Minibinder design against bacterial ribosome-binding factor A

This site on ribosome-binding factor A posed a problem of mixed chemistry. A helix presented leucine and isoleucine side chains hemmed in by charges of both signs, while the neighbouring strands offered a tyrosine among aspartates and arginines. A 64-residue helical minibinder had to cover the greasy surface while leaving those polar groups either paired or in water. Every structure here was computed, and every binding outcome is a prediction drawn from the modelled interface, not a measurement.

Target sequence: MSVERARRVASLVKQNVASILLEDSTRPEMRWITITDCVVTRDLKRADLYFTTIEQNLPLEKARQALEEEKGNIKRQLASRIVIKYMPDLRFIWDETVLIEKKIREIQDERSRSTERDT

Starting binder: MSKKEMLDILVERMLEMEVPPEVEAMKKIFGRFFRMIDQGYSFEEALAETLKDLEAFKEEVENQ

In silico complex, binder last:
Amino acid sequence: MSVERARRVASLVKQNVASILLEDSTRPEMRWITITDCVVTRDLKRADLYFTTIEQNLPLEKARQALEEEKGNIKRQLASRIVIKYMPDLRFIWDETVLIEKKIREIQDERSRSTERDT
Amino acid sequence: MSKKEMLDILVERMLEMEVPPEVEAMKKIFGRFFRMIDQGYSFEEALAETLKDLEAFKEEVENQ
Repeated sequence: MSVERARRVASLVKQNVASILLEDSTRPEMRWITITDCVVTRDLKRADLYFTTIEQNLPLEKARQALEEEKGNIKRQLASRIVIKYMPDLRFIWDETVLIEKKIREIQDERSRSTERDT
Repeated sequence: MSKKEMLDILVERMLEMEVPPEVEAMKKIFGRFFRMIDQGYSFEEALAETLKDLEAFKEEVENQ
């Protein structure tokens, strides 16, 4: 019902926003942004779009700023691509898994060096 | 509190509990923590669930 519809809307939003970012616009740096997940609220009023960026090419704060500045344009293009009763508000959330992975690998590397020396 | 500061707390707890720092497991466990924060759970509520996940993972590894 509303949960199933929210999941379907999330899939459509994720797919189409990813495509919009890849398709050339006035901001070619958008190609460095990856949409990793989308969660839509049960009332269908908000879509949380999780994103990552290749930091070397587009730093996180610039990626966040670009997404926020283009949000209106992204919503307009999204509305032309999918048929839904109400377009949800878009919220862009940095996907923290890149930060998590970096931190854990640092700990693993530290332990590997210590273990090798103790042998 | 920033997500970076929250992650530092989660990592400290992982280390204190002697949970093996496995990348894919921690991405899953800590990722769930941050999704709970995004959904409006309090830090304390999200942390409590994460500590349960960490303990369950440690037990799983010890039984393998």

Each step mutated the incumbent, the best binder so far, and mutations were carried forward only when their variant replaced it.

1. K27I+D38M changed two residues of binder helix 2. K27 had formed a salt bridge with target E101, while D38 had hydrogen-bonded to target Y50 and R91 and rested against I93. Predicted affinity was lower, and the starting design stayed. The binder shifted its pose, with I27 against target T97, I100 and E101 and M38 lacking a steady partner. Lost polar contacts at either position may have been responsible.

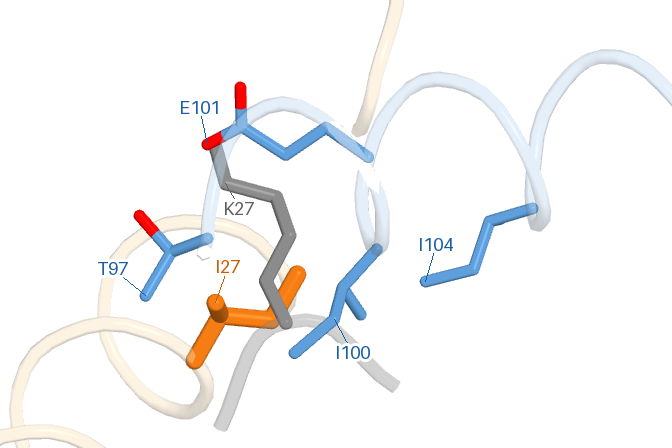
K27I beside target T97, I100, E101 and I104, with the old side chain gray, the new one orange and target residues blue. Each close-up shows one of several predicted models, with close polar atoms joined by dashes; a bond that most other predictions lack is treated as absent in the text.

2. E18G+G31S+E55A altered two glutamates with no lasting target contact and a helix 2 glycine that grazed target E96 and I100. The predicted effect was positive, making this the incumbent. S31 lightly touched target T97 and I100, binder L7 reached target K103, and G18 and A55 stayed off the interface. These small changes did not single out a cause.

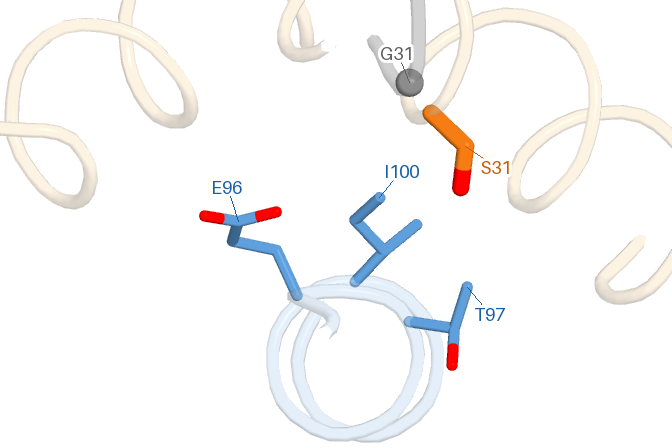
G31S near target E96, T97 and I100.

3. K27Y put an aromatic ring in place of the lysine that lay against target T97 and paired with E101. The predicted loss was large. Y27 hydrogen-bonded to target D95 and T97, but the E101 salt bridge vanished, as did the contacts of binder K3 and F34 with target E96. Accommodating the ring probably disturbed its neighbours.

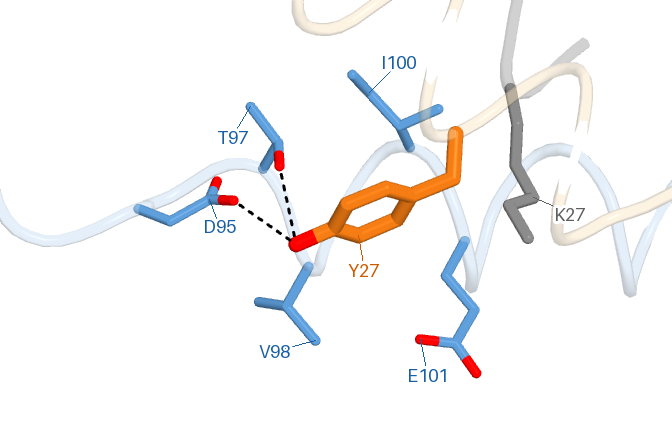
K27Y among target D95, T97, V98, I100 and E101.

4. K27Q exchanged the same salt-bridging lysine for a neutral amide. Predicted affinity was about unchanged, and the incumbent remained. Q27 hydrogen-bonded to the backbone of target T97 and leaned on I100, while binder V11 reached target I107. The salt bridge therefore seemed replaceable when other contacts compensated.

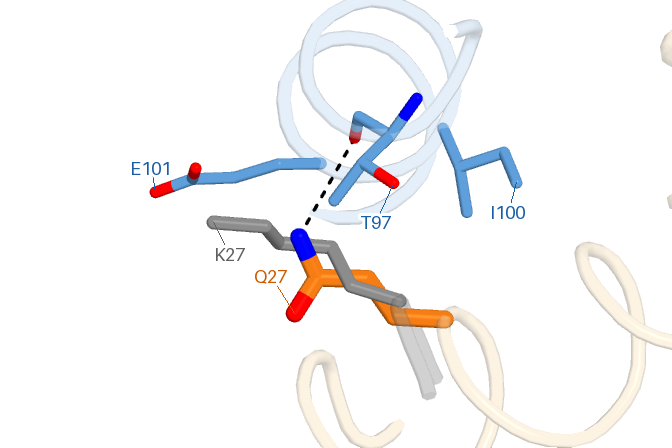
K27Q with target T97, I100 and E101.

5. R35K shortened a helix 2 residue that lay on target Y50 and formed a salt bridge with D37. The modelled interface improved, and the mutation was kept. K35 preserved both interactions, and binder Q39 gained contact with target V39. The slimmer cation may have let this end of the helix settle against the strands.

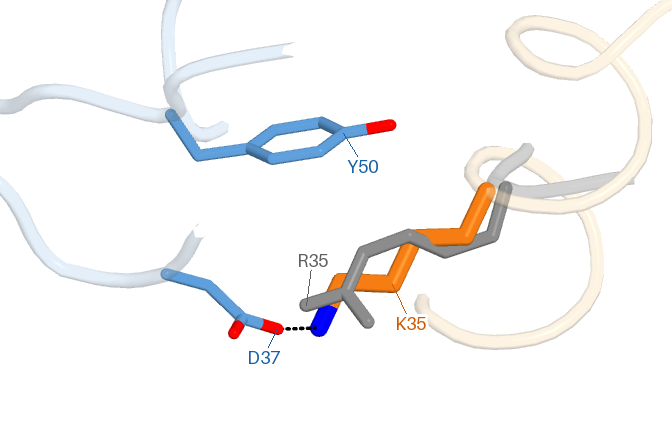
R35K next to target D37 and Y50.

6. K4F replaced a helix 1 lysine that rested on target L99. Predicted affinity fell. F4 met the same leucine and added no partner, so the contacts did not explain the loss.

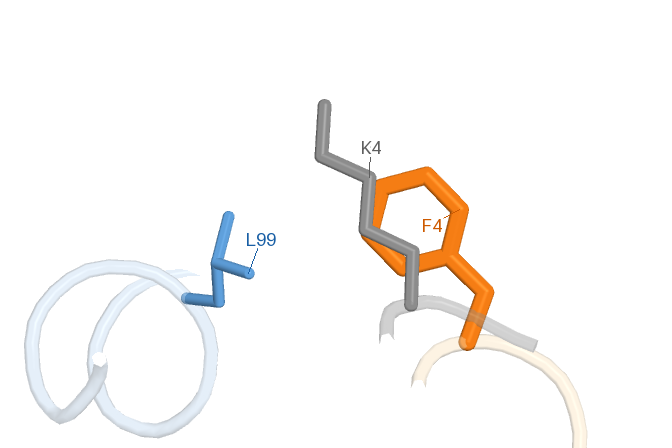
K4F beside target L99.

7. K3Y+K35I+Y41E changed three polar contacts: the salt bridges from K3 to target E96 and from K35 to target D37, and the hydrogen bond from loop residue Y41 to target R42. The modelled interface deteriorated sharply. Y3 lay against target W94, I35 and E41 had no steady partners, and binder D38 lost its hold on target Y50 and R91. Unravelling of the polar network on the strands was a likely cause, though no single mutation could be blamed.

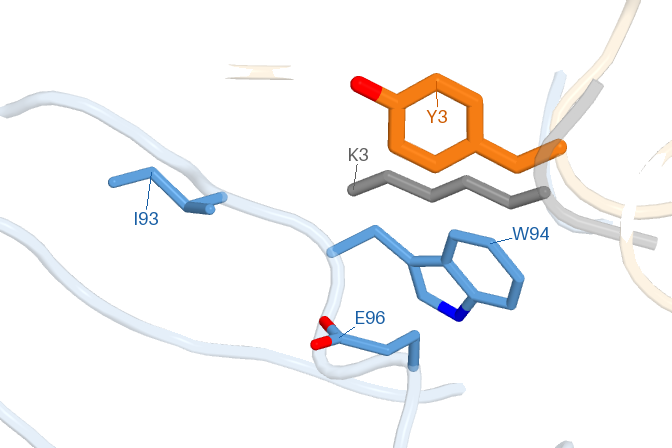
K3Y near target I93, W94 and E96.

8. K27I, now alone, removed the lysine that touched target T97 and paired with E101. Predicted affinity was much lower. I27 contacted target T97, I100 and E101, and binder D38 no longer packed against target Y50. Unlike glutamine, isoleucine offered no hydrogen bond in return for the salt bridge, which may have mattered in this background.

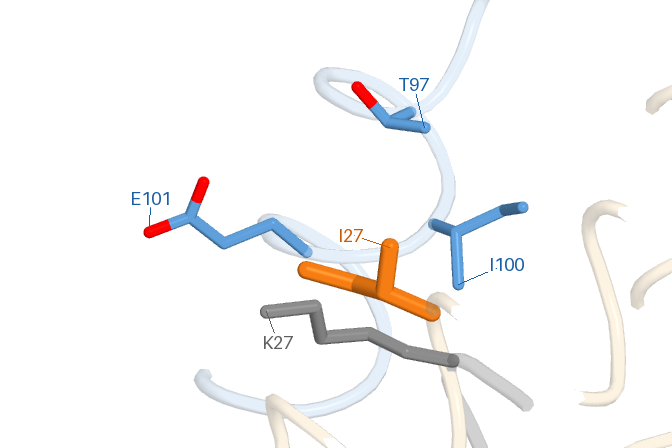
K27I with target T97, I100 and E101.

9. L7F+F30S+D38T altered L7, which sat against target L99, I100 and K103; F30, which also covered I100; and D38, which engaged target R46, Y50, R91 and I93. The predicted effect was strongly negative. No reliable pose emerged, so new contacts could not be read. Disturbing the hydrophobic centre and the strand contacts together was plausibly too much.

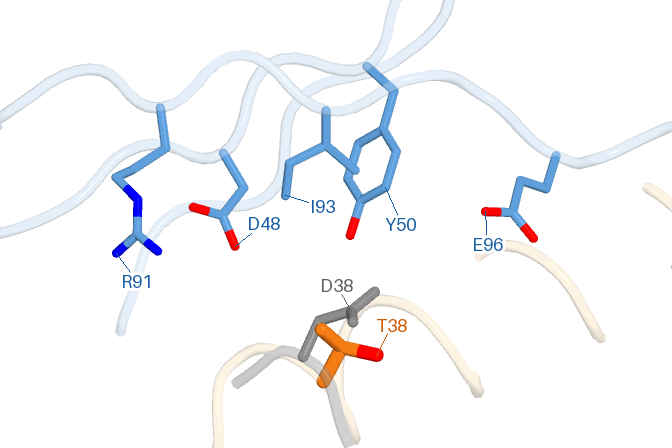
D38T with target D48, Y50, R91, I93 and E96.

10. R32K swapped cations at a helix 2 position with no steady target partner. The predicted effect was neutral, and the mutation was not kept. K32 also stayed clear of the target, consistent with the outcome, although binder K3 added packing against target E96.

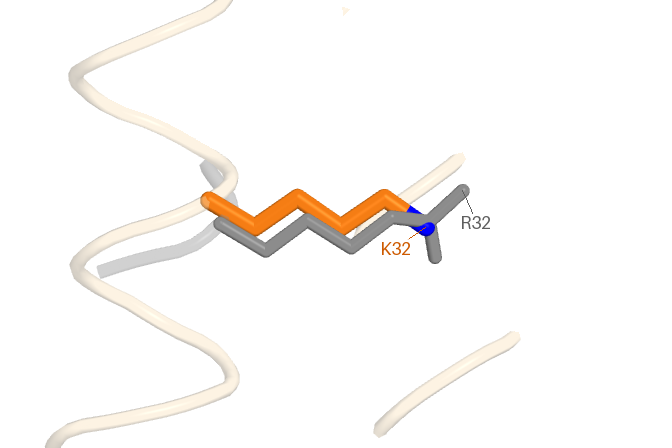
R32K, with no target residue close enough to draw.

11. L7I moved the branch point of the helix 1 side chain that met target L99, I100 and K103. The result was a predicted loss. I7 kept those partners, binder K3 gained a hydrogen bond to the backbone of target W94, and binder K35 reached target V39. The contacts did not account for the decline; branching next to the backbone may have suited the helix less well.

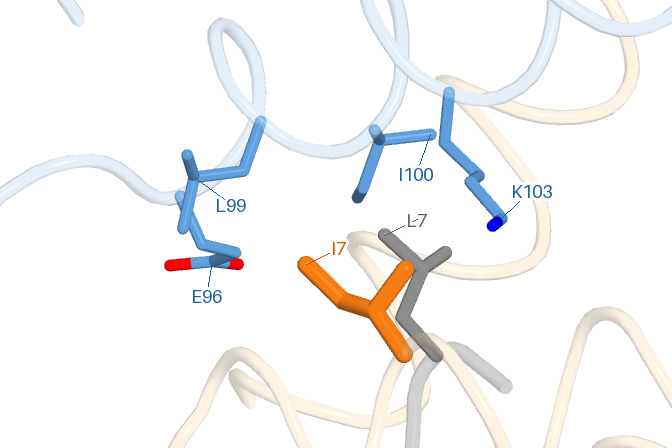
L7I among target E96, L99, I100 and K103.

12. E49K reversed a charge on binder helix 3, where the glutamate had no lasting target contact. Predicted affinity held about level, leaving the incumbent in place. K49 found no partner either, and was probably too remote to matter.

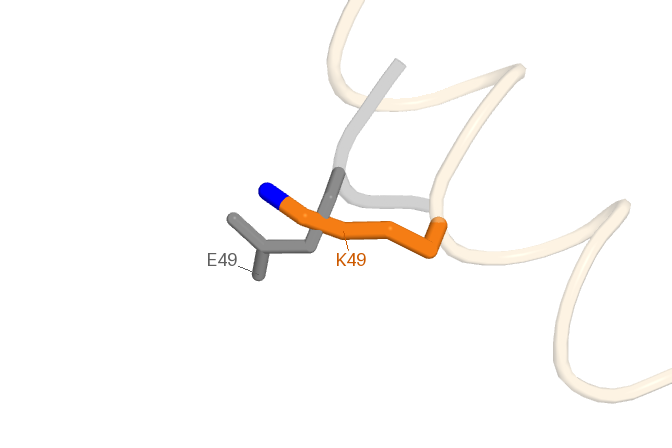
E49K, with no target residue within drawing range.

13. L15E+S31W+D38Q changed L15, which brushed target I107 and R111; S31, which hydrogen-bonded to target T97; and D38, with its hydrogen bonds to target R46, Y50 and R91. A large predicted loss followed. E15 remained marginal, W31 spread over target Y50, D95, E96, T97 and I100, and Q38 retained only target I93. The added bulk apparently could not make up for the lost hydrogen bonds.

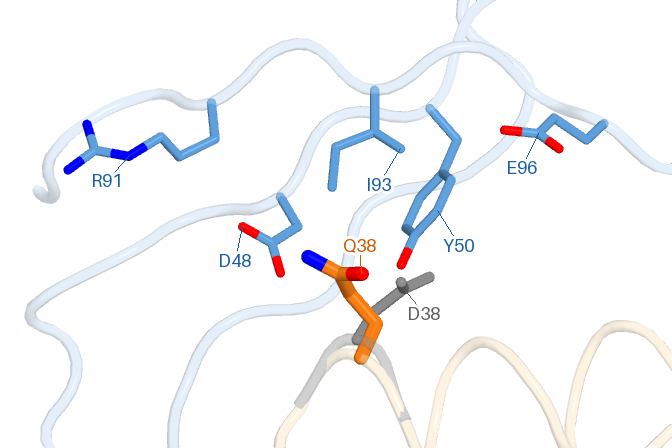
D38Q near target D48, Y50, R91, I93 and E96.

14. L7I+E22R+F30N mutated L7 and F30, both on target I100, along with a loop glutamate that skimmed target I104 and Q108. Predicted affinity dropped steeply. The binder could not be placed with confidence. L7I had already been unfavourable alone, and a small polar residue at position 30 may have further weakened the hydrophobic centre.

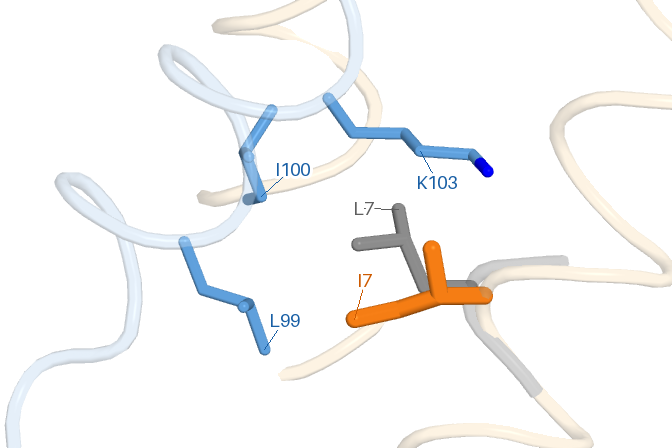
L7I, with the variant laid onto the earlier design's pose, beside target L99, I100 and K103.

15. K3F+L7V+V23Y replaced the lysine paired with target E96, the leucine on target L99, I100 and K103, and a helix 2 valine nestled among target E101, I104 and R105. The predicted loss was severe, and no dependable binding geometry was found. A missing charge pair, shorter reach at position 7 and crowding at position 23 were all possible causes.

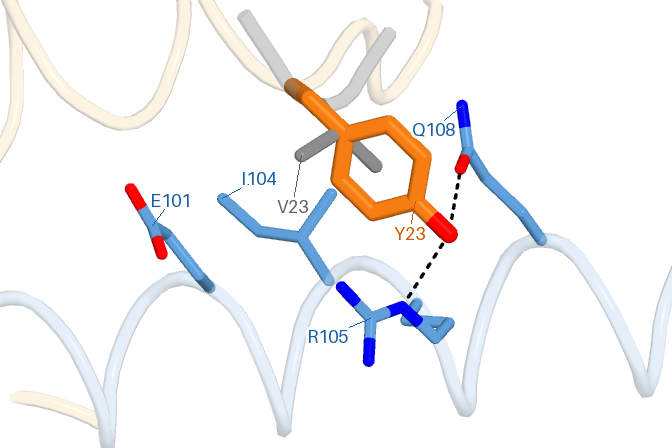
V23Y with target E101, I104, R105 and Q108.

16. F34Q+L51M changed a helix 2 phenylalanine lying on target E96 and I100 and a helix 3 leucine outside the interface. Predicted affinity was higher, and the variant became the incumbent. Q34 only grazed those residues, and M51 made no steady target contact. An amide may have suited the acidic E96 better than a ring did, or methionine may have helped the binder's own packing.

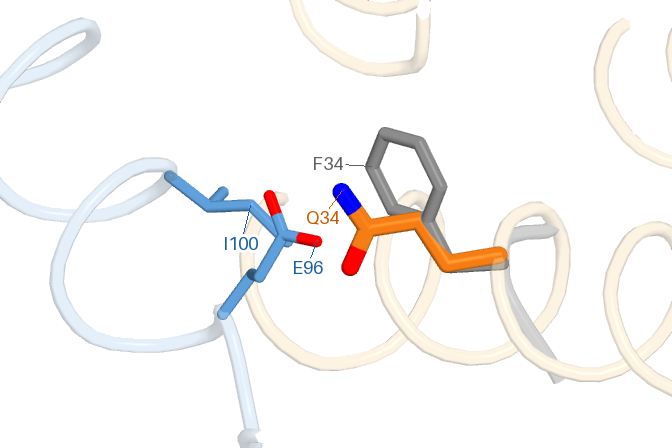
F34Q beside target E96 and I100.

17. K3Y+D38Y substituted tyrosines for the lysine bridging to target E96 and the aspartate engaging target Y50, R91 and I93. The modelled interface deteriorated. Y3 lay on E96 without a charge pair, and Y38 kept R91 and I93 but lost Y50. New hydrogen bonds from binder S31 to target T97 and from binder Q34 to the backbone of target W94 seemingly did not offset these losses.

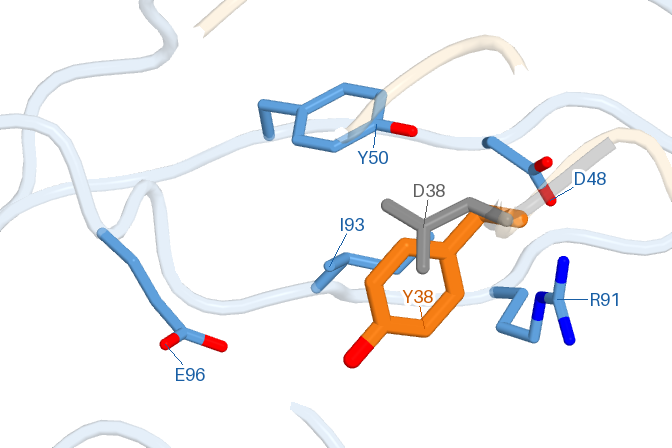
D38Y among target D48, Y50, R91, I93 and E96.

18. A25P+K27I+R32K combined two helix 2 positions lacking steady target contacts with the lysine that touched target T97 and paired with E101. The result was a predicted gain, and all three mutations were kept. I27 again lay against target T97, I100 and E101, while P25 and K32 stayed off the interface, so the contacts did not explain the contrast with step 8. Proline near the start of the helix, or the inherited F34Q+L51M, may have changed how isoleucine fitted.

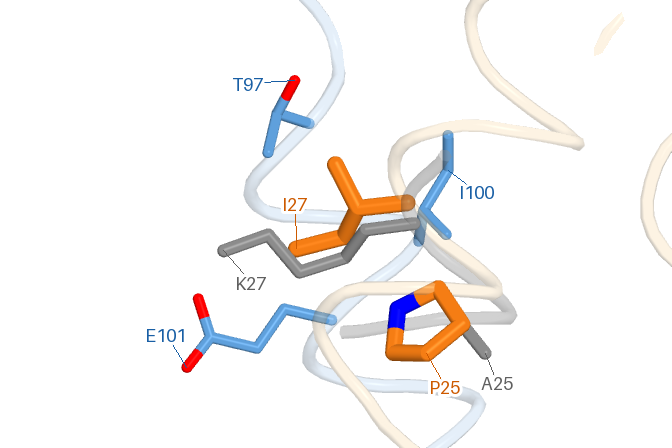
K27I and A25P with target T97, I100 and E101.

The design from step 18 was the best overall, with a confidently modelled interface and much higher predicted affinity than the start. It carried E18G+A25P+K27I+G31S+R32K+F34Q+R35K+L51M+E55A.

Final binder: MSKKEMLDILVERMLEMGVPPEVEPMIKIFSKFQKMIDQGYSFEEALAETMKDLAAFKEEVENQ

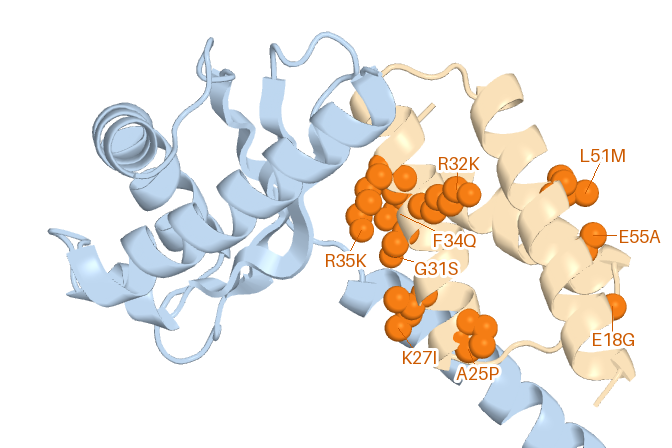
The final complex, with the target pale blue, the binder pale orange and side chains that differ from the start as orange spheres.

Along the target helix, the predictions favoured a hydrophobic binder face: L7 and F30 on target I100, M14, V23 and M26 on target I104, and P21 against target I107 and R111. Salt bridges flanked it, from binder K3 to target E96 and from binder D8 to target K103. Of these binder positions only 7 was varied alone, and leucine was preferred to isoleucine. On the strands, the predictions favoured lysine over arginine at binder position 35, facing target D37, and aspartate at 38, hydrogen-bonded to target Y50. Every variant that replaced binder K3, F30 or D38 had lower predicted affinity, though each carried other mutations too.

Binder position 27 depended on context: lysine and glutamine were comparable, and isoleucine was favoured only in the final combination. Serine at 31 and glutamine at 34 accompanied predicted gains without being isolated. The predictions argued against polar replacements for F30, against giving up the polar contacts on the strands, and against new aromatic side chains around this interface, since every variant that introduced one showed a predicted loss.